The target is the large ribosomal subunit protein mL49 from Piroplasmida, or possibly one domain of it. Its binding site for the nanobody studied here combines several helical stretches with neighboring loops.

Target sequence: MILRRPFSTLQRELAKSIQSKIDAIPFHINRTASGNLAVFVKYRHNNNLAYTYVQKVKGNRKILKQELQVLLGNCRIMDTRNAFVIQGNYKNLIVKYLKSIGF

Starting nanobody: QLQLVESGGGLVQPGGSLRLSCEASGFDFSFALMAWYRQAPGKQRELVAFIYPSGNANFADSVKGRFTISRDNAKNTVYLQMNSLRPEDTAIYYCAKYRLLRLLGSDDYWGKGTPVTVSS

Predicted starting complex, target first:
Amino acid sequence: MILRRPFSTLQRELAKSIQSKIDAIPFHINRTASGNLAVFVKYRHNNNLAYTYVQKVKGNRKILKQELQVLLGNCRIMDTRNAFVIQGNYKNLIVKYLKSIGF
Amino acid sequence: QLQLVESGGGLVQPGGSLRLSCEASGFDFSFALMAWYRQAPGKQRELVAFIYPSGNANFADSVKGRFTISRDNAKNTVYLQMNSLRPEDTAIYYCAKYRLLRLLGSDDYWGKGTPVTVSS
Repeated sequence: MILRRPFSTLQRELAKSIQSKIDAIPFHINRTASGNLAVFVKYRHNNNLAYTYVQKVKGNRKILKQELQVLLGNCRIMDTRNAFVIQGNYKNLIVKYLKSIGF
Repeated sequence: QLQLVESGGGLVQPGGSLRLSCEASGFDFSFALMAWYRQAPGKQRELVAFIYPSGNANFADSVKGRFTISRDNAKNTVYLQMNSLRPEDTAIYYCAKYRLLRLLGSDDYWGKGTPVTVSS
């Protein structure tokens, strides 16, 4: 149940985060040669900034991007040809999510 | 069965602090968006704060700098730390969870609330 009145900035942000259910997974994530999900963290700028990479995504990449955006909240996700790149260290949460949906 | 049980409310003087807890069961807490809202007598409910699974949080302007929200996924618990309390913070505080993810999770749910009184 969403509070509809008044339309505060906070209520609008909450409403953007709530999404309709989908029953089928429209993407796939291949594992690395060593058997791991291709989710890893790199540090940049003298280890001041962490970036999480999600690679080996096939299928409907937009749906996975949307899921990651709401899972992580207020995060910028770059979609490159080969990876999603996310500022922050979210490896453990993303791996838990992917395993929870069957990968 | 899905439950949200709020606790930690009570009577406190202005300038004081309280920590509210909301213990969850019956759903995958780790992927839920958790929120606190409040309702004062004669007023509409207002959203106070919410927290994503990542720990990123958003707050109403009226509580920024005074309230913090946190989650402990191991204990299935979300907290609202309320500092520098004012009489206008007097309300019943309700915990809520929302379906956040399209591929995982359960329907929205709301707790029964815990009363907070800040005496002037």

Every structure and outcome here is a model's prediction, and nothing is measured. Residues are numbered sequentially along each chain, not by an antibody scheme. Each mutant is built from and compared with the incumbent, the best design so far.

What does P53L do in CDR2, where the binder's proline rests against target Leu71? Predicted affinity falls steeply, and the model cannot place the mutant reliably. Proline may hold the loop in a shape that leucine does not maintain.

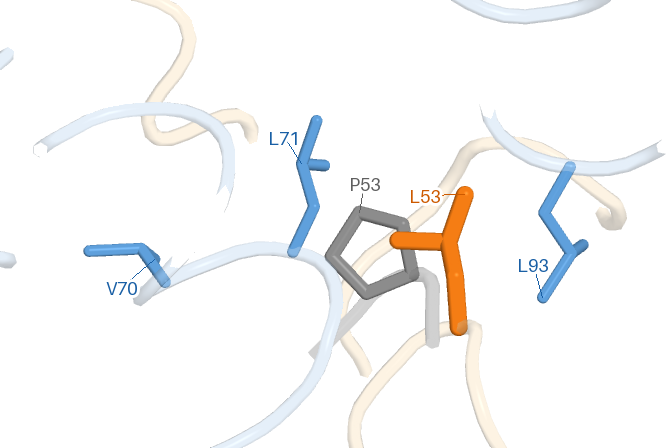
P53L beside target Val70, Leu71 and Leu93, with the old side chain gray, the new one orange and target residues blue. Throughout, dashed lines are the polar contacts of just the one model drawn; the description keeps to bonds found in a majority of the models.

How about F59L, at a CDR2 phenylalanine that only grazes target Leu10? The mutant scores level with the incumbent and is not kept. Leucine grazes the same residue, so the ring probably adds little at this edge.

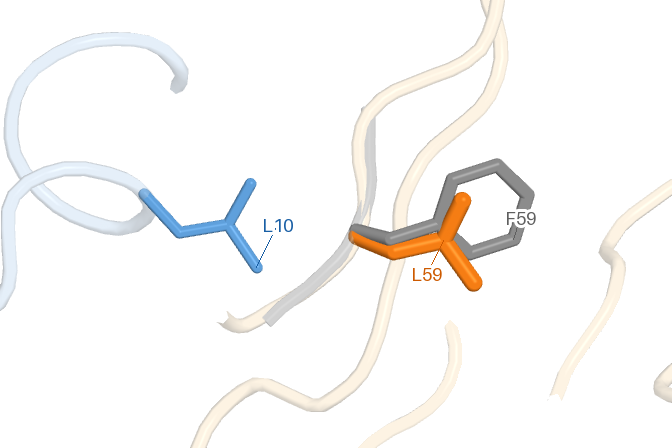
F59L next to target Leu10.

Binder Phe50, also in CDR2, lies against target Leu10, Glu13 and Leu14. What follows from F50N? Predicted affinity hardly moves, and the incumbent stays. Asparagine makes no lasting contact, and binder Tyr52 loses its hydrogen bond to target Ser17. New contacts may compensate: binder Leu47 reaches target Phe7, and binder Arg99 hydrogen-bonds to the backbone of target Gln19.

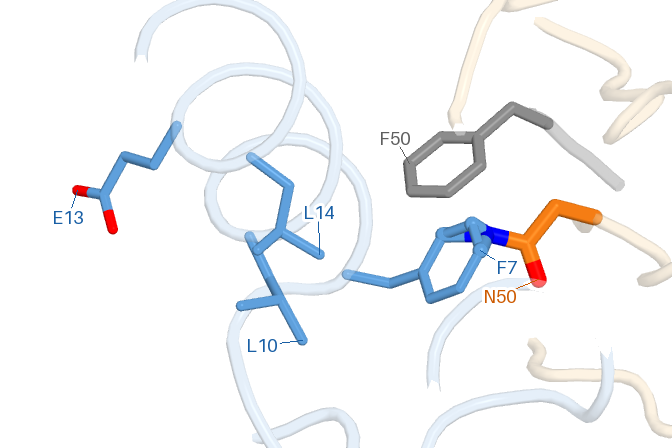
F50N with target Phe7, Leu10, Glu13 and Leu14.

In CDR3, Tyr98 meets target Leu14 and Ile18. Does removing its hydroxyl with Y98F matter? By the model, binding is about as likely as before, so tyrosine remains. Phenylalanine keeps both contacts, suggesting that the ring does the work against these nonpolar side chains.

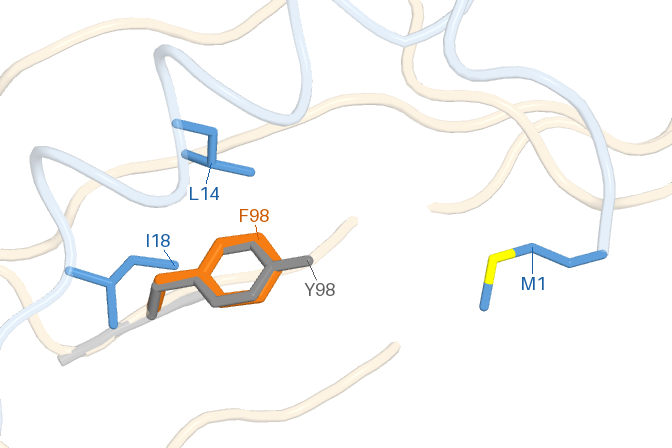
Y98F with target Met1, Leu14 and Ile18.

What if L104I shifts the branch point of the CDR3 leucine that touches target Tyr97, Ser100 and Ile101? The prediction is essentially unchanged, as is the incumbent. Isoleucine reaches the same residues, so this patch seems to accept either shape.

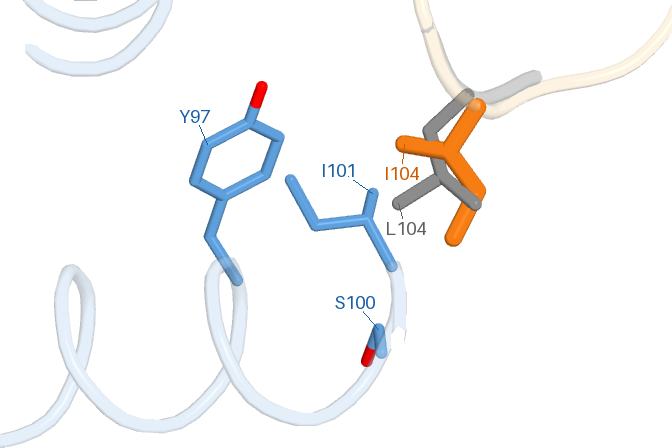
L104I against target Tyr97, Ser100 and Ile101.

Asp108 in CDR3 has no consistent contact with the target. How does D108W fare? It brings a large predicted loss, with no dependable binding arrangement. The contacts do not explain this, though replacing a small acid with a bulky ring might alter how CDR3 folds.

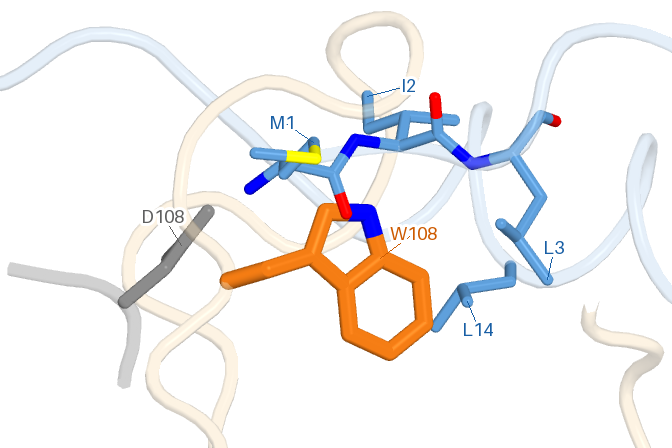
D108W laid onto the earlier design's pose, near target Met1, Ile2, Leu3 and Leu14.

The next mutant combines F31Q and R102H. Phe31 in CDR1 touches target Leu71, Lys96, Tyr97 and Ser100. Arg102 in CDR3 lies along target Gln19, Ile22 and Glu67, and hydrogen-bonds through its side chain or backbone to Ser20, Ile22, Gln66 and Glu67. What happens when both change? The mutant scores far below the incumbent and finds no convincing placement. Glutamine gives up nonpolar surface and histidine lacks arginine's reach and steady charge, so either or both could be responsible.

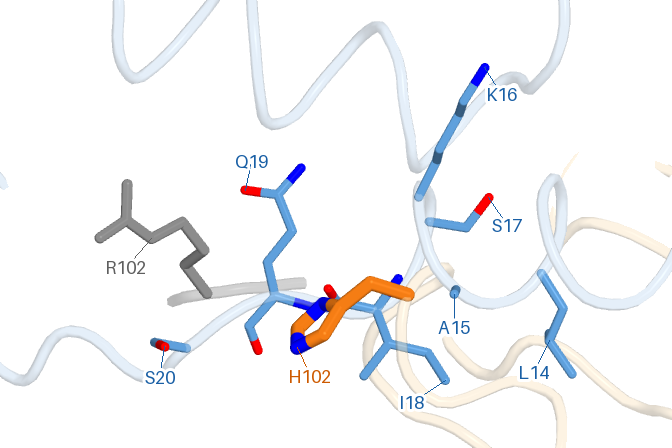
R102H laid onto the earlier design's pose, beside target Leu14 through Ser20.

Ser30 in CDR1 hydrogen-bonds to target Lys96. What comes of S30L? Predicted affinity rises, and this mutant becomes the incumbent. Leucine lies against target Leu93 and Lys96. Lysine's long hydrocarbon stem can partner a nonpolar side chain, and that packing may be worth more than a hydrogen bond competing with water.

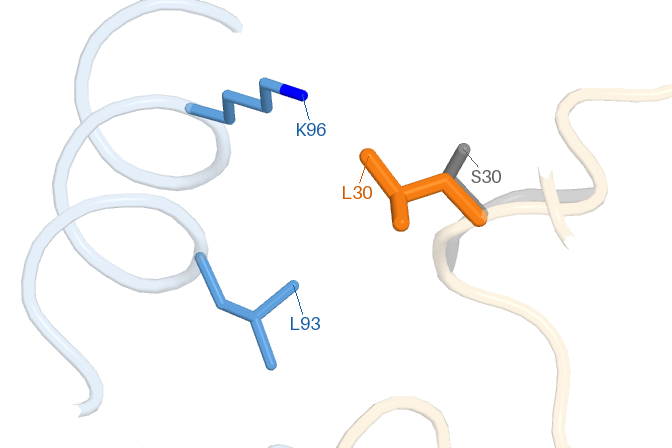
S30L with target Leu93 and Lys96.

With Leu30 carried forward, how do F50L and L100D do together? Binder Phe50 covers target Leu10, Glu13 and Leu14, while Leu100 in CDR3 touches target Ser17 and Val70. The pair is expected to hurt badly, and the modelled complex becomes unreliable. The earlier tolerance of F50N casts suspicion on placing aspartate's charge beside Val70, but neither substitution is tested alone.

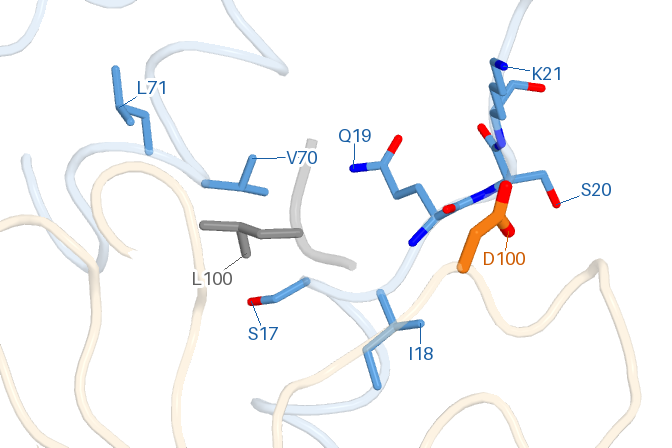
L100D laid onto the earlier design's pose, with target Ser17 through Lys21, Val70 and Leu71.

Leu101 in CDR3 sits among target Glu67, Leu71 and Tyr97. Which way does L101Y move the prediction? The mutant is less likely to bind, by the model. Tyrosine keeps those neighbors and adds Val70, but binder Ser54 loses its packing with target Tyr90, as does binder Arg102 with target Glu67. The larger ring may nudge other parts of the interface apart.

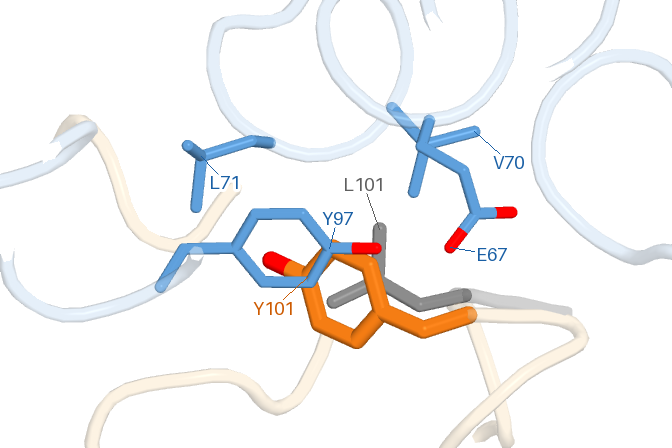
L101Y among target Glu67, Val70, Leu71 and Tyr97.

What about F31E, which puts an acid where the binder's ring meets target Leu71, Lys96, Tyr97 and Ser100? Predicted affinity drops sharply, leaving no trustworthy structure. Although Lys96 offers an opposite charge, partly burying a carboxylate beside Leu71 and Tyr97 probably costs too much.

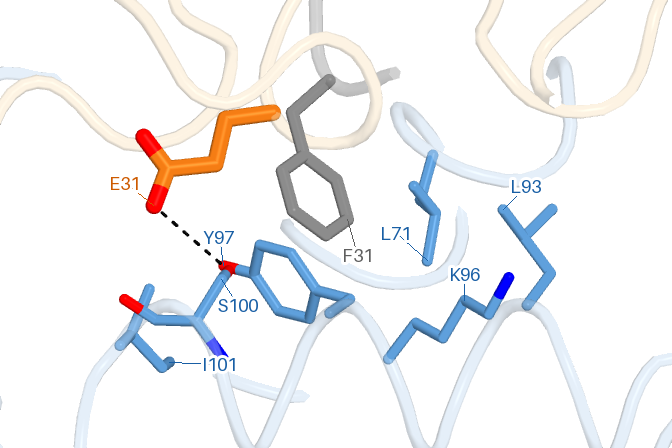
F31E with target Leu71, Leu93, Lys96, Tyr97, Ser100 and Ile101.

Now consider S54W with L103F. Ser54 in CDR2 hydrogen-bonds to the backbone of target Leu72 and touches Tyr90. Leu103 in CDR3 nestles among target Ile22, Ile25, Phe27, Glu67 and Ile101. What do aromatic rings do at these positions? They yield a predicted gain, and both pass into the new incumbent. Trp54 gives up serine's contacts to lie on target Val70 and Gly73. Phe103 keeps the backbone hydrogen bond to Glu67, leaves Ile101 and touches target Pro26 and Ile63.

Elsewhere, binder Asp28 forms a salt bridge with target Lys96 and binder Arg99 pairs backbones with target Gln19, while binder Phe31, Tyr52 and Pro53 lose some packing. Fuller coverage of nonpolar surface is a plausible reason for the gain, though the credit cannot be divided between the substitutions.

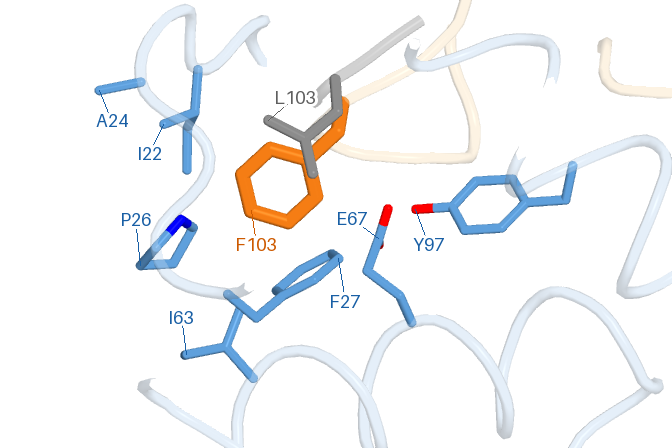
L103F among target Ile22, Ala24, Pro26, Phe27, Ile63, Glu67 and Tyr97.

How does CDR3 respond to L101V plus R102Y? Leu101 now touches target Glu67, Val70, Leu71 and Tyr97, and Arg102 engages target Gln19, Ile22 and Gln66 while forming a salt bridge with Glu67. The predicted loss is large, and the model settles on no clear complex. Tyrosine cannot replace the salt bridge and valine has less reach than leucine, so both may contribute.

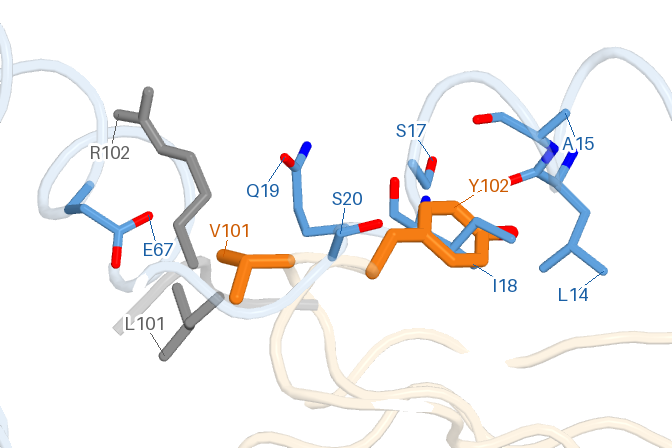
R102Y and L101V laid onto the earlier design's pose, near target Leu14, Ser17, Gln19, Ser20 and Glu67.

Tyr52 in CDR2 leans on target Ser17 and hydrogen-bonds to it. What is the effect of Y52S, which carries a hydroxyl on a smaller side chain? It scores far below the incumbent. Serine makes no stable contact, apparently being too short to span the gap. Binder Trp54 picks up target Leu71 and Leu72, but the salt bridges from binder Asp28 and Arg102 both disappear.

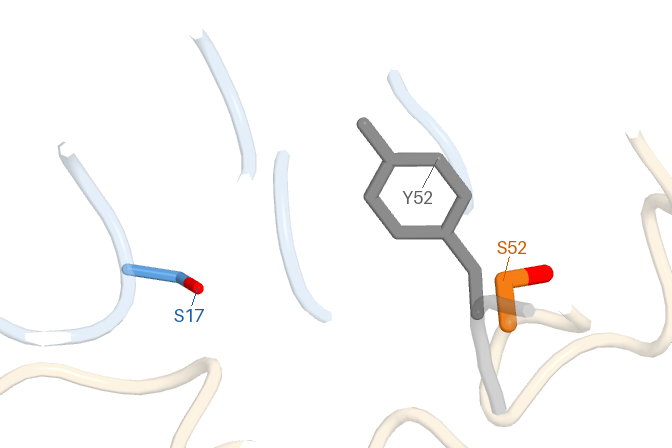
Y52S opposite target Ser17.

Binder Phe31 at this stage contacts target Leu71, Leu93, Lys96 and Tyr97. Where does F31L lead? The model finds this mutant more likely to bind, and it becomes the incumbent. Leucine merely brushes Leu71, binder Asp28 loses its salt bridge, and binder Leu101 parts from target Leu71. Meanwhile, binder Arg102 gains a hydrogen bond to target Gln19 and packing against Glu67. The local contacts do not explain the gain, but a smaller, still nonpolar residue may let CDR3 seat better.

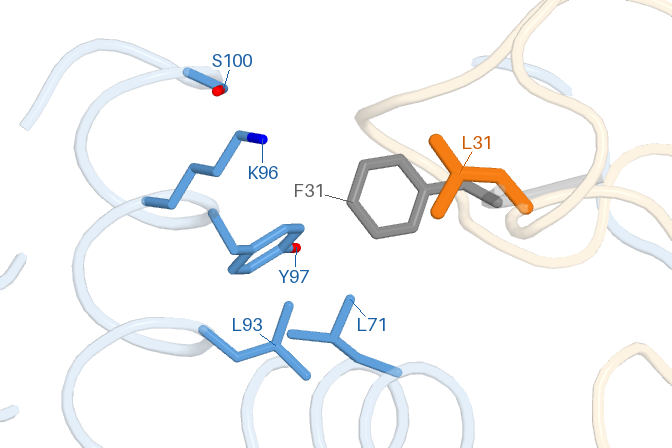
F31L with target Leu71, Leu93, Lys96, Tyr97 and Ser100.

What does Y52V do, putting a branched nonpolar residue where the binder's tyrosine touches and hydrogen-bonds to target Ser17? Predicted affinity falls a long way, with no credible placement. Valine, like serine, lacks tyrosine's length, which suggests that this position needs reach.

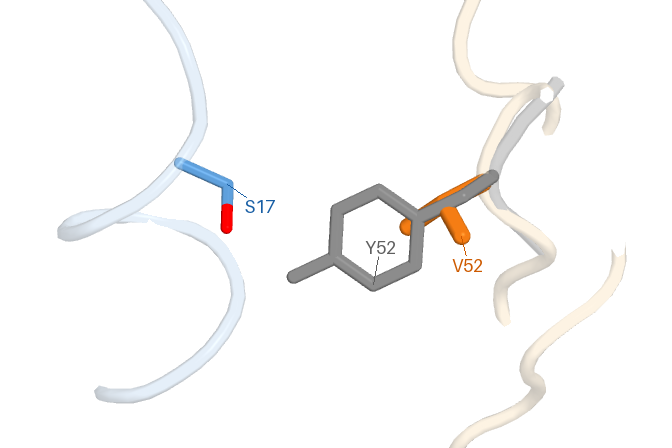
Y52V laid onto the earlier design's pose, opposite target Ser17.

The best design overall carries S30L, F31L, S54W and L103F. Its predicted binding is far better than the starting nanobody's, though confidence in its modelled interface is only moderate.

Final nanobody: QLQLVESGGGLVQPGGSLRLSCEASGFDFLLALMAWYRQAPGKQRELVAFIYPWGNANFADSVKGRFTISRDNAKNTVYLQMNSLRPEDTAIYYCAKYRLLRFLGSDDYWGKGTPVTVSS

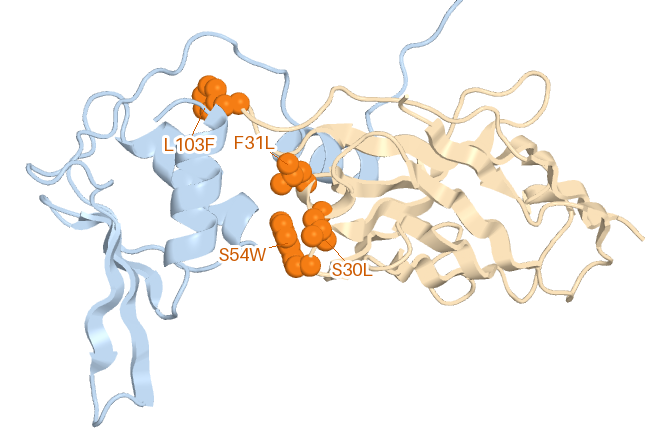
The whole final complex, with the target pale blue, the binder pale orange and side chains that differ from the start as orange spheres.

For this target, the predictions favor a largely nonpolar CDR3 around a central arginine. Binder Arg102 ties target Gln19 and Ile22 to Gln66 and Glu67, and Phe103 occupies the hydrophobic patch around target Ile22, Phe27 and Ile63. Leucine is preferred to tyrosine at binder position 101, while 98 accepts tyrosine or phenylalanine and 104 accepts leucine or isoleucine. In CDR2, they favor Tyr52 reaching target Ser17, proline at 53, and Trp54 over target Val70 and Gly73, with 50 and 59 more forgiving. Support for Trp54, Leu100, Arg102 and Phe103 comes only from paired substitutions. In CDR1, leucine is favored at 30 and 31, although neither is a main contact in the final complex.

The predictions argue against short side chains at binder position 52, an acid at 31 and probably at 100, and tryptophan in place of Asp108, which appears to matter even without a lasting contact with the target.